Scientist: The target is a DUF2188 domain-containing protein from Xanthomonadaceae, possibly just one domain of it: MQQRLMFTIVSARSGWQLYEGDQGRLWFASRNDAMETADLMAMSLHENHGIPTAVVMDMAGRESVMLICHG

The starting design is a 78-residue minibinder: MKLKLLKKVTMKFKMKNGIPMAADFDLKQDENGNPVPATIALYAIDVPGAELDMDNKEDIKAYVKASNEAWEILLELQ

Predicted structure:
Amino acid sequence: MQQRLMFTIVSARSGWQLYEGDQGRLWFASRNDAMETADLMAMSLHENHGIPTAVVMDMAGRESVMLICHG
Amino acid sequence: MKLKLLKKVTMKFKMKNGIPMAADFDLKQDENGNPVPATIALYAIDVPGAELDMDNKEDIKAYVKASNEAWEILLELQ
Repeated sequence: MQQRLMFTIVSARSGWQLYEGDQGRLWFASRNDAMETADLMAMSLHENHGIPTAVVMDMAGRESVMLICHG
Repeated sequence: MKLKLLKKVTMKFKMKNGIPMAADFDLKQDENGNPVPATIALYAIDVPGAELDMDNKEDIKAYVKASNEAWEILLELQ
């Protein structure tokens, strides 16, 4: 079984950092915008290639919550 | 912990305002062969200091398409 690719949003500096794998490039003021962008990435990869993906929210570094799962 | 660099790629796109953008990626693989993409730079090509407009959904979609293309290249290298 192939590993699930995760797009993680993390609360940072009064906003939300989107991690693509282990790197974070995009920062959003709004959690909904971060979540929607992460889901667009995860959904597109799953739809186009069948890859299991997910959008994950990091809760204060102690716990991760899976918001959306594809596959 | 030890990453193997497979390829470096640059994906280009254009914002709605016409500014050309580039996203540089290091396409890496971990010890188990799992893909580890790393966006190492995102910048405007001809307009110093111009940045991706985080409030423009069309521009964000253009970046997402570029990012997905880099992922596709990495998956093909597997």

How does it sit?

Colleague: All structures and binding effects here are model predictions, and experiments might show otherwise. The binder's third strand runs beside target Gln23 and Arg25, and a loop rests against target Leu26 and Phe28. Its first helix covers a hydrophobic patch including target Leu40, Met41 and Leu45, while binder Lys57 forms salt bridges with target Asp33 and Glu36.

Scientist: What happens with p.Met54Trp, p.Val64Leu and p.Trp71Thr in the binder?

Colleague: Loop residue Met54 lies against target Leu26 and Phe28. On the helix, Val64 meets target Leu40 and Met41, and Trp71 meets Leu5 and Leu45. Together, the substitutions are predicted to weaken binding. No reliable pose emerges, though losing Trp71's broad ring may cost packing.

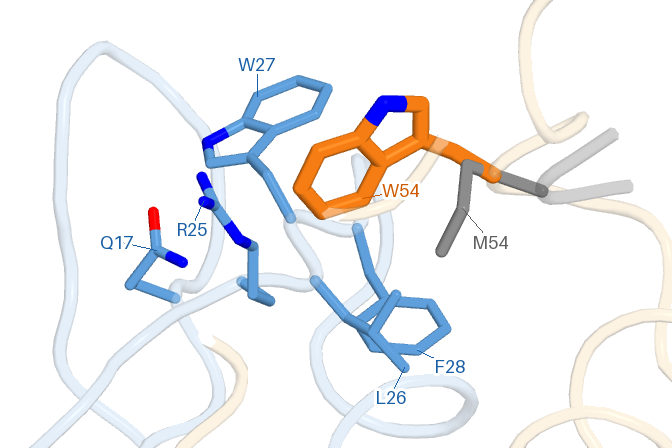
Binder p.Met54Trp overlaid on the earlier pose near target Leu26, Trp27 and Phe28, with the old side chain gray, the new one orange and target residues blue. Dashes in these pictures mark polar contacts in a single prediction; a bond that most other predictions lack is treated as absent in the text.

Scientist: And p.Pro37Leu alone?

Colleague: Pro37, in the strand, only grazes target Glu20, Asp22 and Gln23. Replacing it is predicted to be harmful. The variant's placement is uncertain, and those faint contacts don't explain the loss.

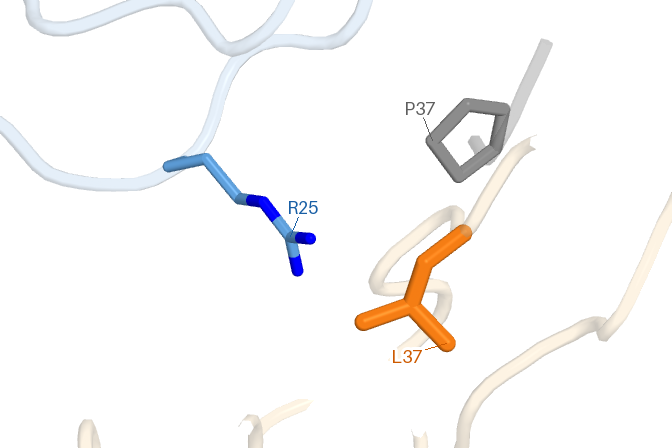
Binder p.Pro37Leu beside target Arg25.

Scientist: What about p.Thr39Ser, p.Ile40Gln and p.Val64Arg?

Colleague: In the strand, Thr39 leans on target Arg25, and Ile40 makes a backbone hydrogen bond to it. Val64 covers target Leu40 and Met41. This variant is predicted to weaken binding and has no dependable pose. A charge on that hydrophobic patch could be costly, but its effect isn't isolated.

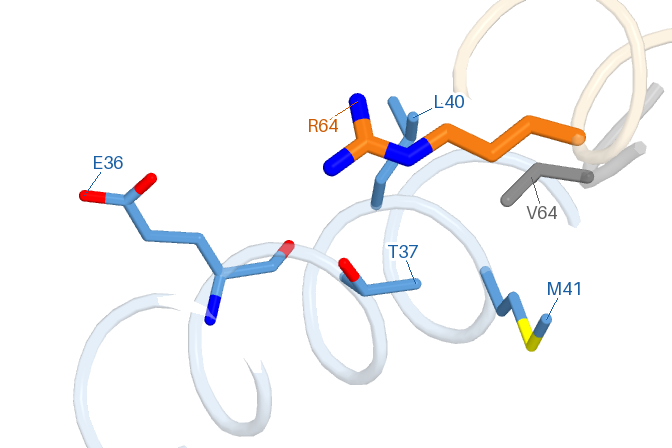
Binder p.Val64Arg overlaid on the earlier pose near target Leu40 and Met41.

Scientist: How does p.Tyr63Lys fare?

Colleague: From the helix, Tyr63 hydrogen-bonds to target Glu20 and nestles against it, Leu26 and Met41. Lysine is predicted to be harmful. Its contacts are unresolved, but a flexible, charged chain probably replaces the ring's packing poorly.

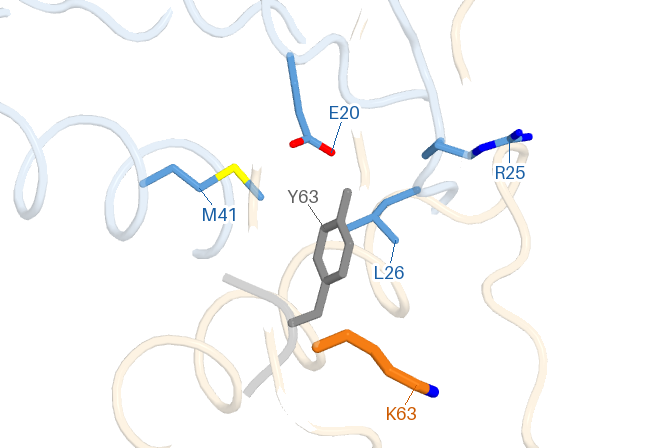
Binder p.Tyr63Lys overlaid on the earlier pose near target Glu20, Leu26 and Met41.

Scientist: Take p.Ala41Val, p.Val64Ala and p.Glu72His.

Colleague: Strand residue Ala41 brushes target Arg25, Val64 sits on target Leu40 and Met41, and helix residue Glu72 touches and hydrogen-bonds to target His49. The set is predicted to weaken binding. Alanine may underfill the space Val64 occupies, although without a trustworthy pose the cause stays open.

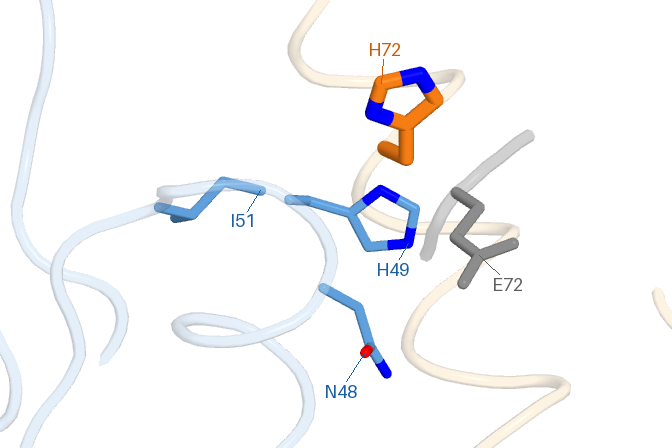
Binder p.Glu72His with target Asn48, His49 and Ile51.

Scientist: And p.Tyr63Asn with p.Asn68Leu?

Colleague: Tyr63 spans target Glu20, Leu26 and Met41, while Asn68, further along the helix, meets target Leu45. The pair is predicted to be harmful, with no clear placement. Losing the ring may again matter, though the leucine could contribute.

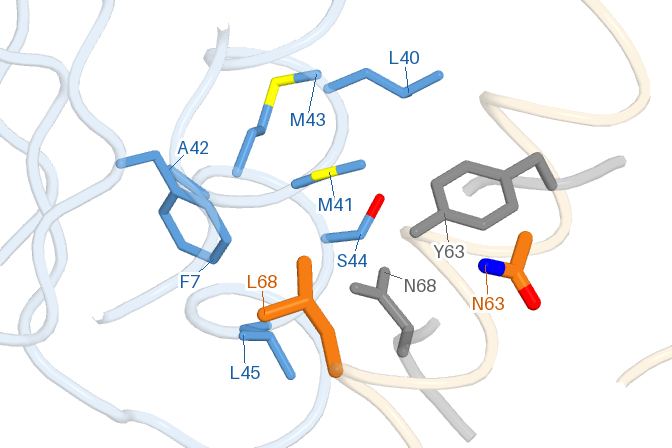
Binder p.Tyr63Asn and p.Asn68Leu overlaid on the earlier pose near target Met41, Ser44 and Leu45.

Scientist: What does p.Met54Thr do?

Colleague: Met54 rests on target Leu26 and Phe28. Threonine is predicted to strengthen binding, and this variant becomes the current lead. Thr54 keeps the Phe28 contact and hydrogen-bonds to the backbone of target Trp27, so a short polar side chain seems to suit this strand. Binder Ile60 also reaches Phe28, although binder Asp55 now approaches the like-charged target Asp33.

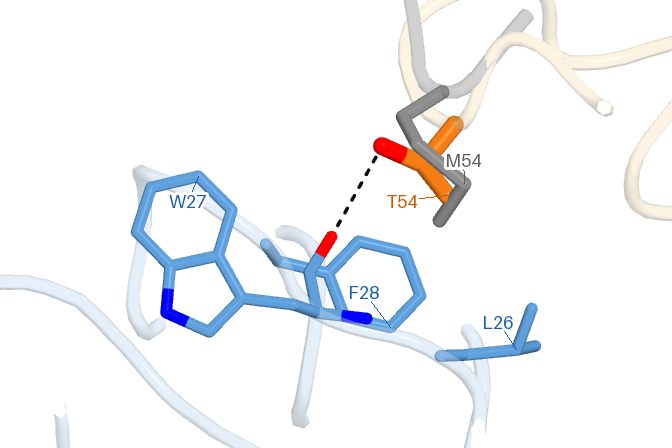
Binder p.Met54Thr with target Leu26, Trp27 and Phe28.

Scientist: How about p.Lys61Arg?

Colleague: In the current lead, helix residue Lys61 just skims target Leu40. The substitution is predicted to be harmless, with no clear gain, and isn't kept. Arginine lies more fully against Leu40, apparently to little effect.

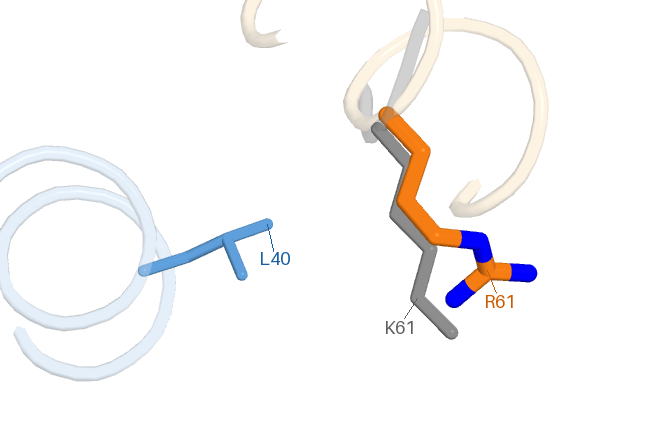
Binder p.Lys61Arg beside target Leu40.

Scientist: What of p.Leu52Phe with p.Val64Met?

Colleague: Loop residue Leu52 lightly contacts target Leu26, and Val64 fits against target Leu40 and Met41. This pair is predicted to weaken binding greatly. Both replacements are larger and might crowd the interface, but there is no reliable pose to confirm that.

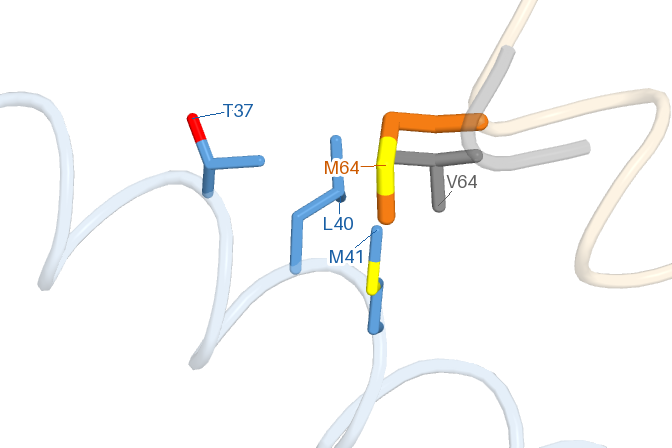
Binder p.Val64Met overlaid on the earlier pose near target Thr37, Leu40 and Met41.

Scientist: And p.Val64Met with p.Leu42Ile and p.Asp55Phe?

Colleague: Val64 has the same partners, strand residue Leu42 grazes target Leu26, and loop residue Asp55 sits near target Asp33. The combination is predicted to be very harmful, leaving the pose uncertain. Methionine is a suspect because both variants share it, but it never appears alone.

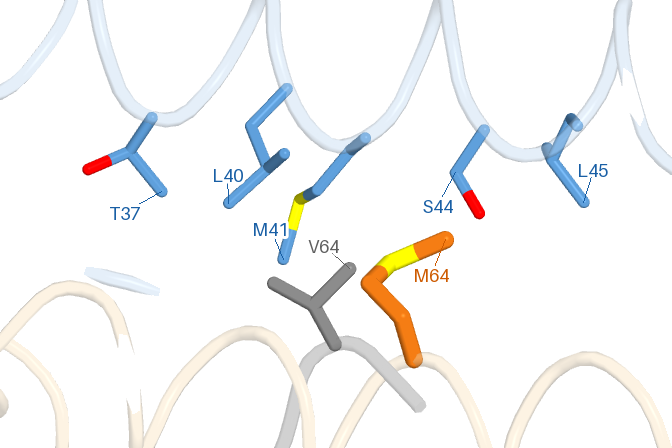
Binder p.Val64Met with target Leu40, Met41 and Leu45.

Scientist: What comes of p.Pro37Leu, p.Ala38Glu and p.Asn68Asp?

Colleague: In the strand, Pro37 now skims target Glu20, Gly21 and Asp22, and Ala38 skims Glu20 and Gln23. Asn68 touches target Leu45 and hydrogen-bonds to the Met41 backbone. These substitutions are predicted to strengthen binding greatly, and all join the current lead.

The pose shifts, and Asp68 hydrogen-bonds to target Asn48 and His49, with a backbone hydrogen bond to His49 too. Binder Tyr63 and Ser67 gain hydrogen bonds to target Arg25, and binder Val36 meets target Gln23. Thr54 loses its bond to target Trp27, and Tyr63 leaves target Met41. Leu37 and Glu38 make only faint contact. Aspartate plausibly suits the polar end of the target helix, but the credit belongs to the set.

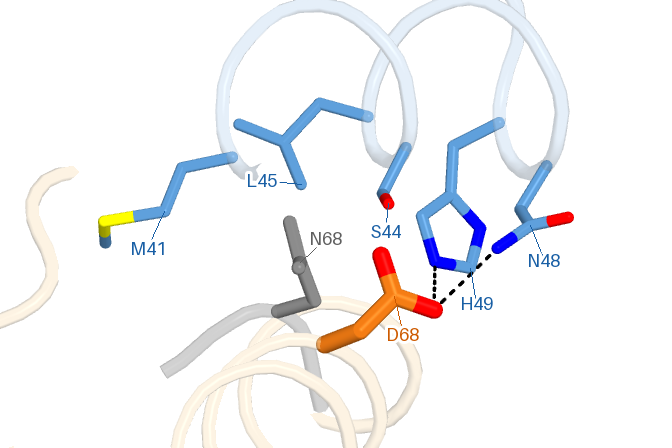
Binder p.Asn68Asp with target Met41, Leu45, Asn48 and His49.

Scientist: What if p.Glu38Ala follows?

Colleague: Glu38 hardly reaches target Gln23. Restoring alanine is predicted to be harmful, so glutamate stays. Alanine's contact is similarly faint, but binder Asp68 loses its backbone hydrogen bond to target His49. Glutamate may therefore support the pose indirectly.

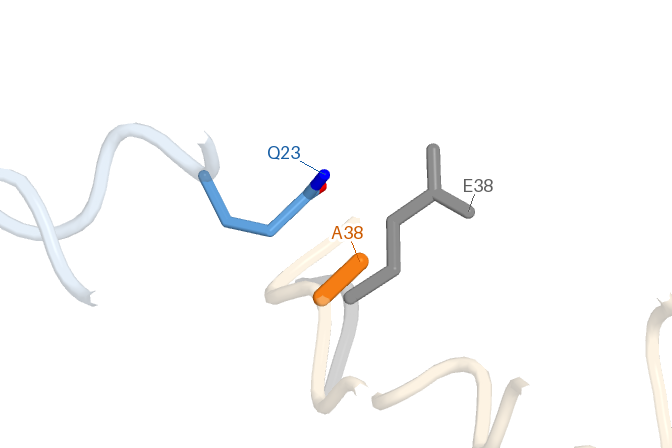
Binder p.Glu38Ala beside target Gln23.

Scientist: And p.Thr54Arg?

Colleague: Thr54 lies against target Phe28. Arginine is predicted to weaken binding sharply. It keeps that contact and bonds to the target Trp27 backbone, but binder Lys57 loses its salt bridge with target Asp33. Since threonine outperforms both methionine and arginine, compactness may matter more here than the hydrogen bond.

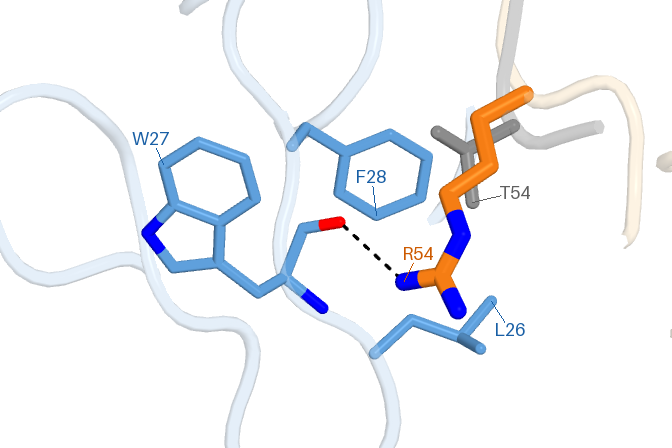
Binder p.Thr54Arg with target Leu26, Trp27 and Phe28.

Scientist: How do p.Asn34Lys, p.Tyr63Phe and p.Leu75Lys fare?

Colleague: Strand residue Asn34 brushes target Met1 and Gln3. Tyr63 bonds to target Arg25 and rests on Leu26, while helix residue Leu75 covers target His49 and Ile51. The trio is predicted to be very harmful, with no settled pose. Phenylalanine lacks the bonding hydroxyl and lysine brings charge beside Ile51, so either could contribute.

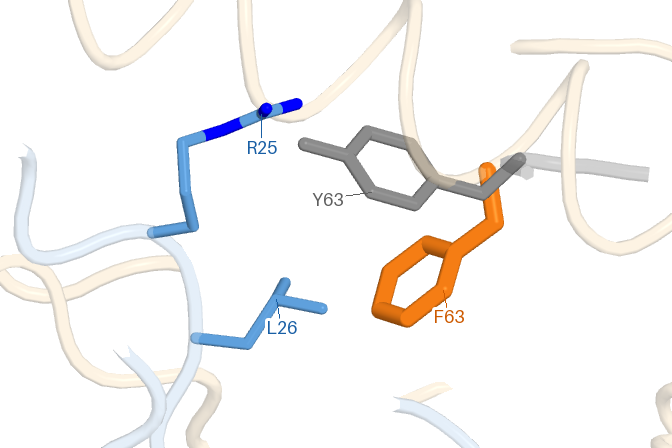
Binder p.Tyr63Phe with target Arg25 and Leu26.

Scientist: What about p.Thr39Gln with p.Asp55Lys?

Colleague: Thr39 now hydrogen-bonds to target Arg25, and Asp55 remains near target Asp33. The pair is predicted to be helpful, and both enter the current lead. Gln39 lies along Arg25 and bonds to its backbone, Lys55 only grazes Asp33, and binder Tyr63 regains target Met41. Better strand contact, relief of charge repulsion, or both may be responsible.

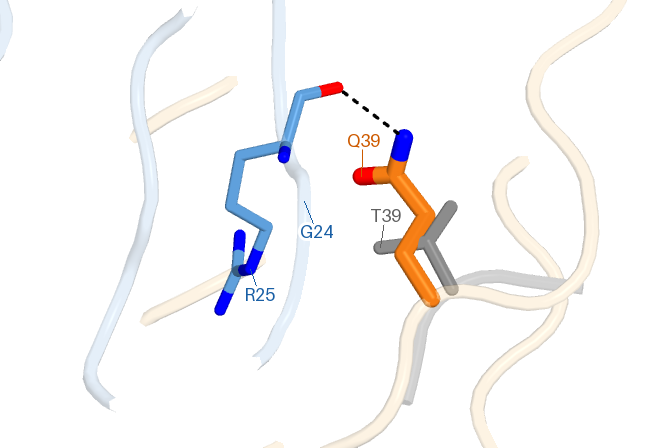
Binder p.Thr39Gln with target Gly24 and Arg25.

Scientist: And p.Glu72Leu?

Colleague: Glu72 leans on target His49. Leucine is predicted to be harmless, leaving binding about the same, and isn't adopted. It touches His49 too, suggesting that this contact doesn't require a charge.

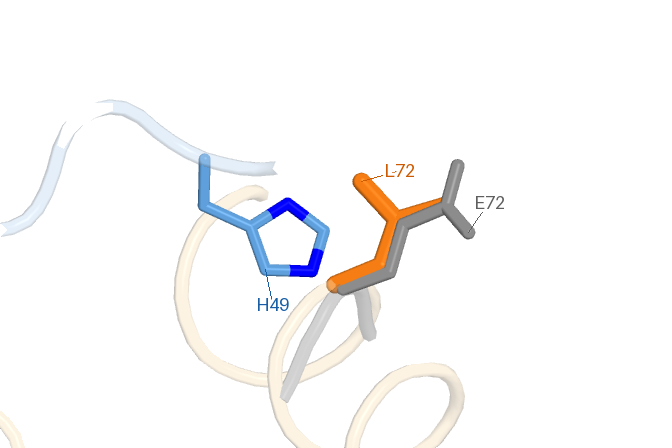
Binder p.Glu72Leu beside target His49.

Scientist: Which design comes out best?

Colleague: The one carrying p.Pro37Leu, p.Ala38Glu, p.Thr39Gln, p.Met54Thr, p.Asp55Lys and p.Asn68Asp. Its interface is confidently modelled, and it is predicted to bind far better than the start.

Its sequence is: MKLKLLKKVTMKFKMKNGIPMAADFDLKQDENGNPVLEQIALYAIDVPGAELDTKNKEDIKAYVKASDEAWEILLELQ

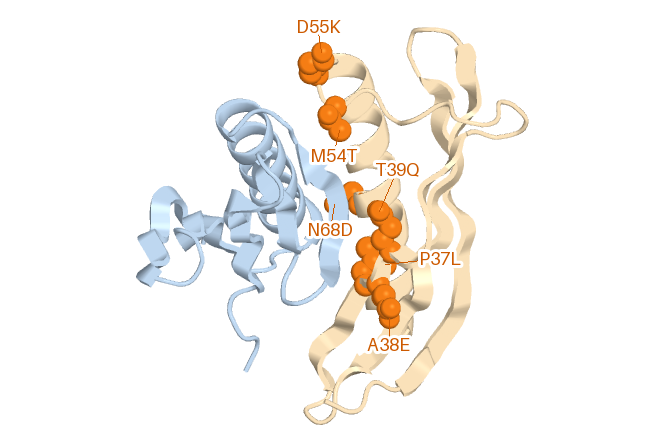
The whole final complex, with the target pale blue, the binder pale orange and side chains that differ from the start as orange spheres.

Scientist: So what does this target want from a binder?

Colleague: The predictions favor a helix with a hydrophobic face: Ile60 on target Thr37, compact Val64 on target Leu40 and Met41, broad Trp71 on target Leu5 and Leu45, and Leu75 on target Ile51. Around it they favor polar partners, with the Tyr63 and Ser67 hydroxyls at target Arg25, Asp68 at target Asn48 and His49, and positive Lys57 at target Glu36. In the strand and loop, they prefer Glu38, a small Thr54, and Gln39 together with Lys55.

Binder positions 61 and 72 each tolerate the replacement tried. The predictions argue against losing Tyr63 or putting a long side chain at binder position 54. More tentatively, since these changes come only in combinations, they disfavor resizing or charging Val64 and leaving a negative charge beside target Asp33.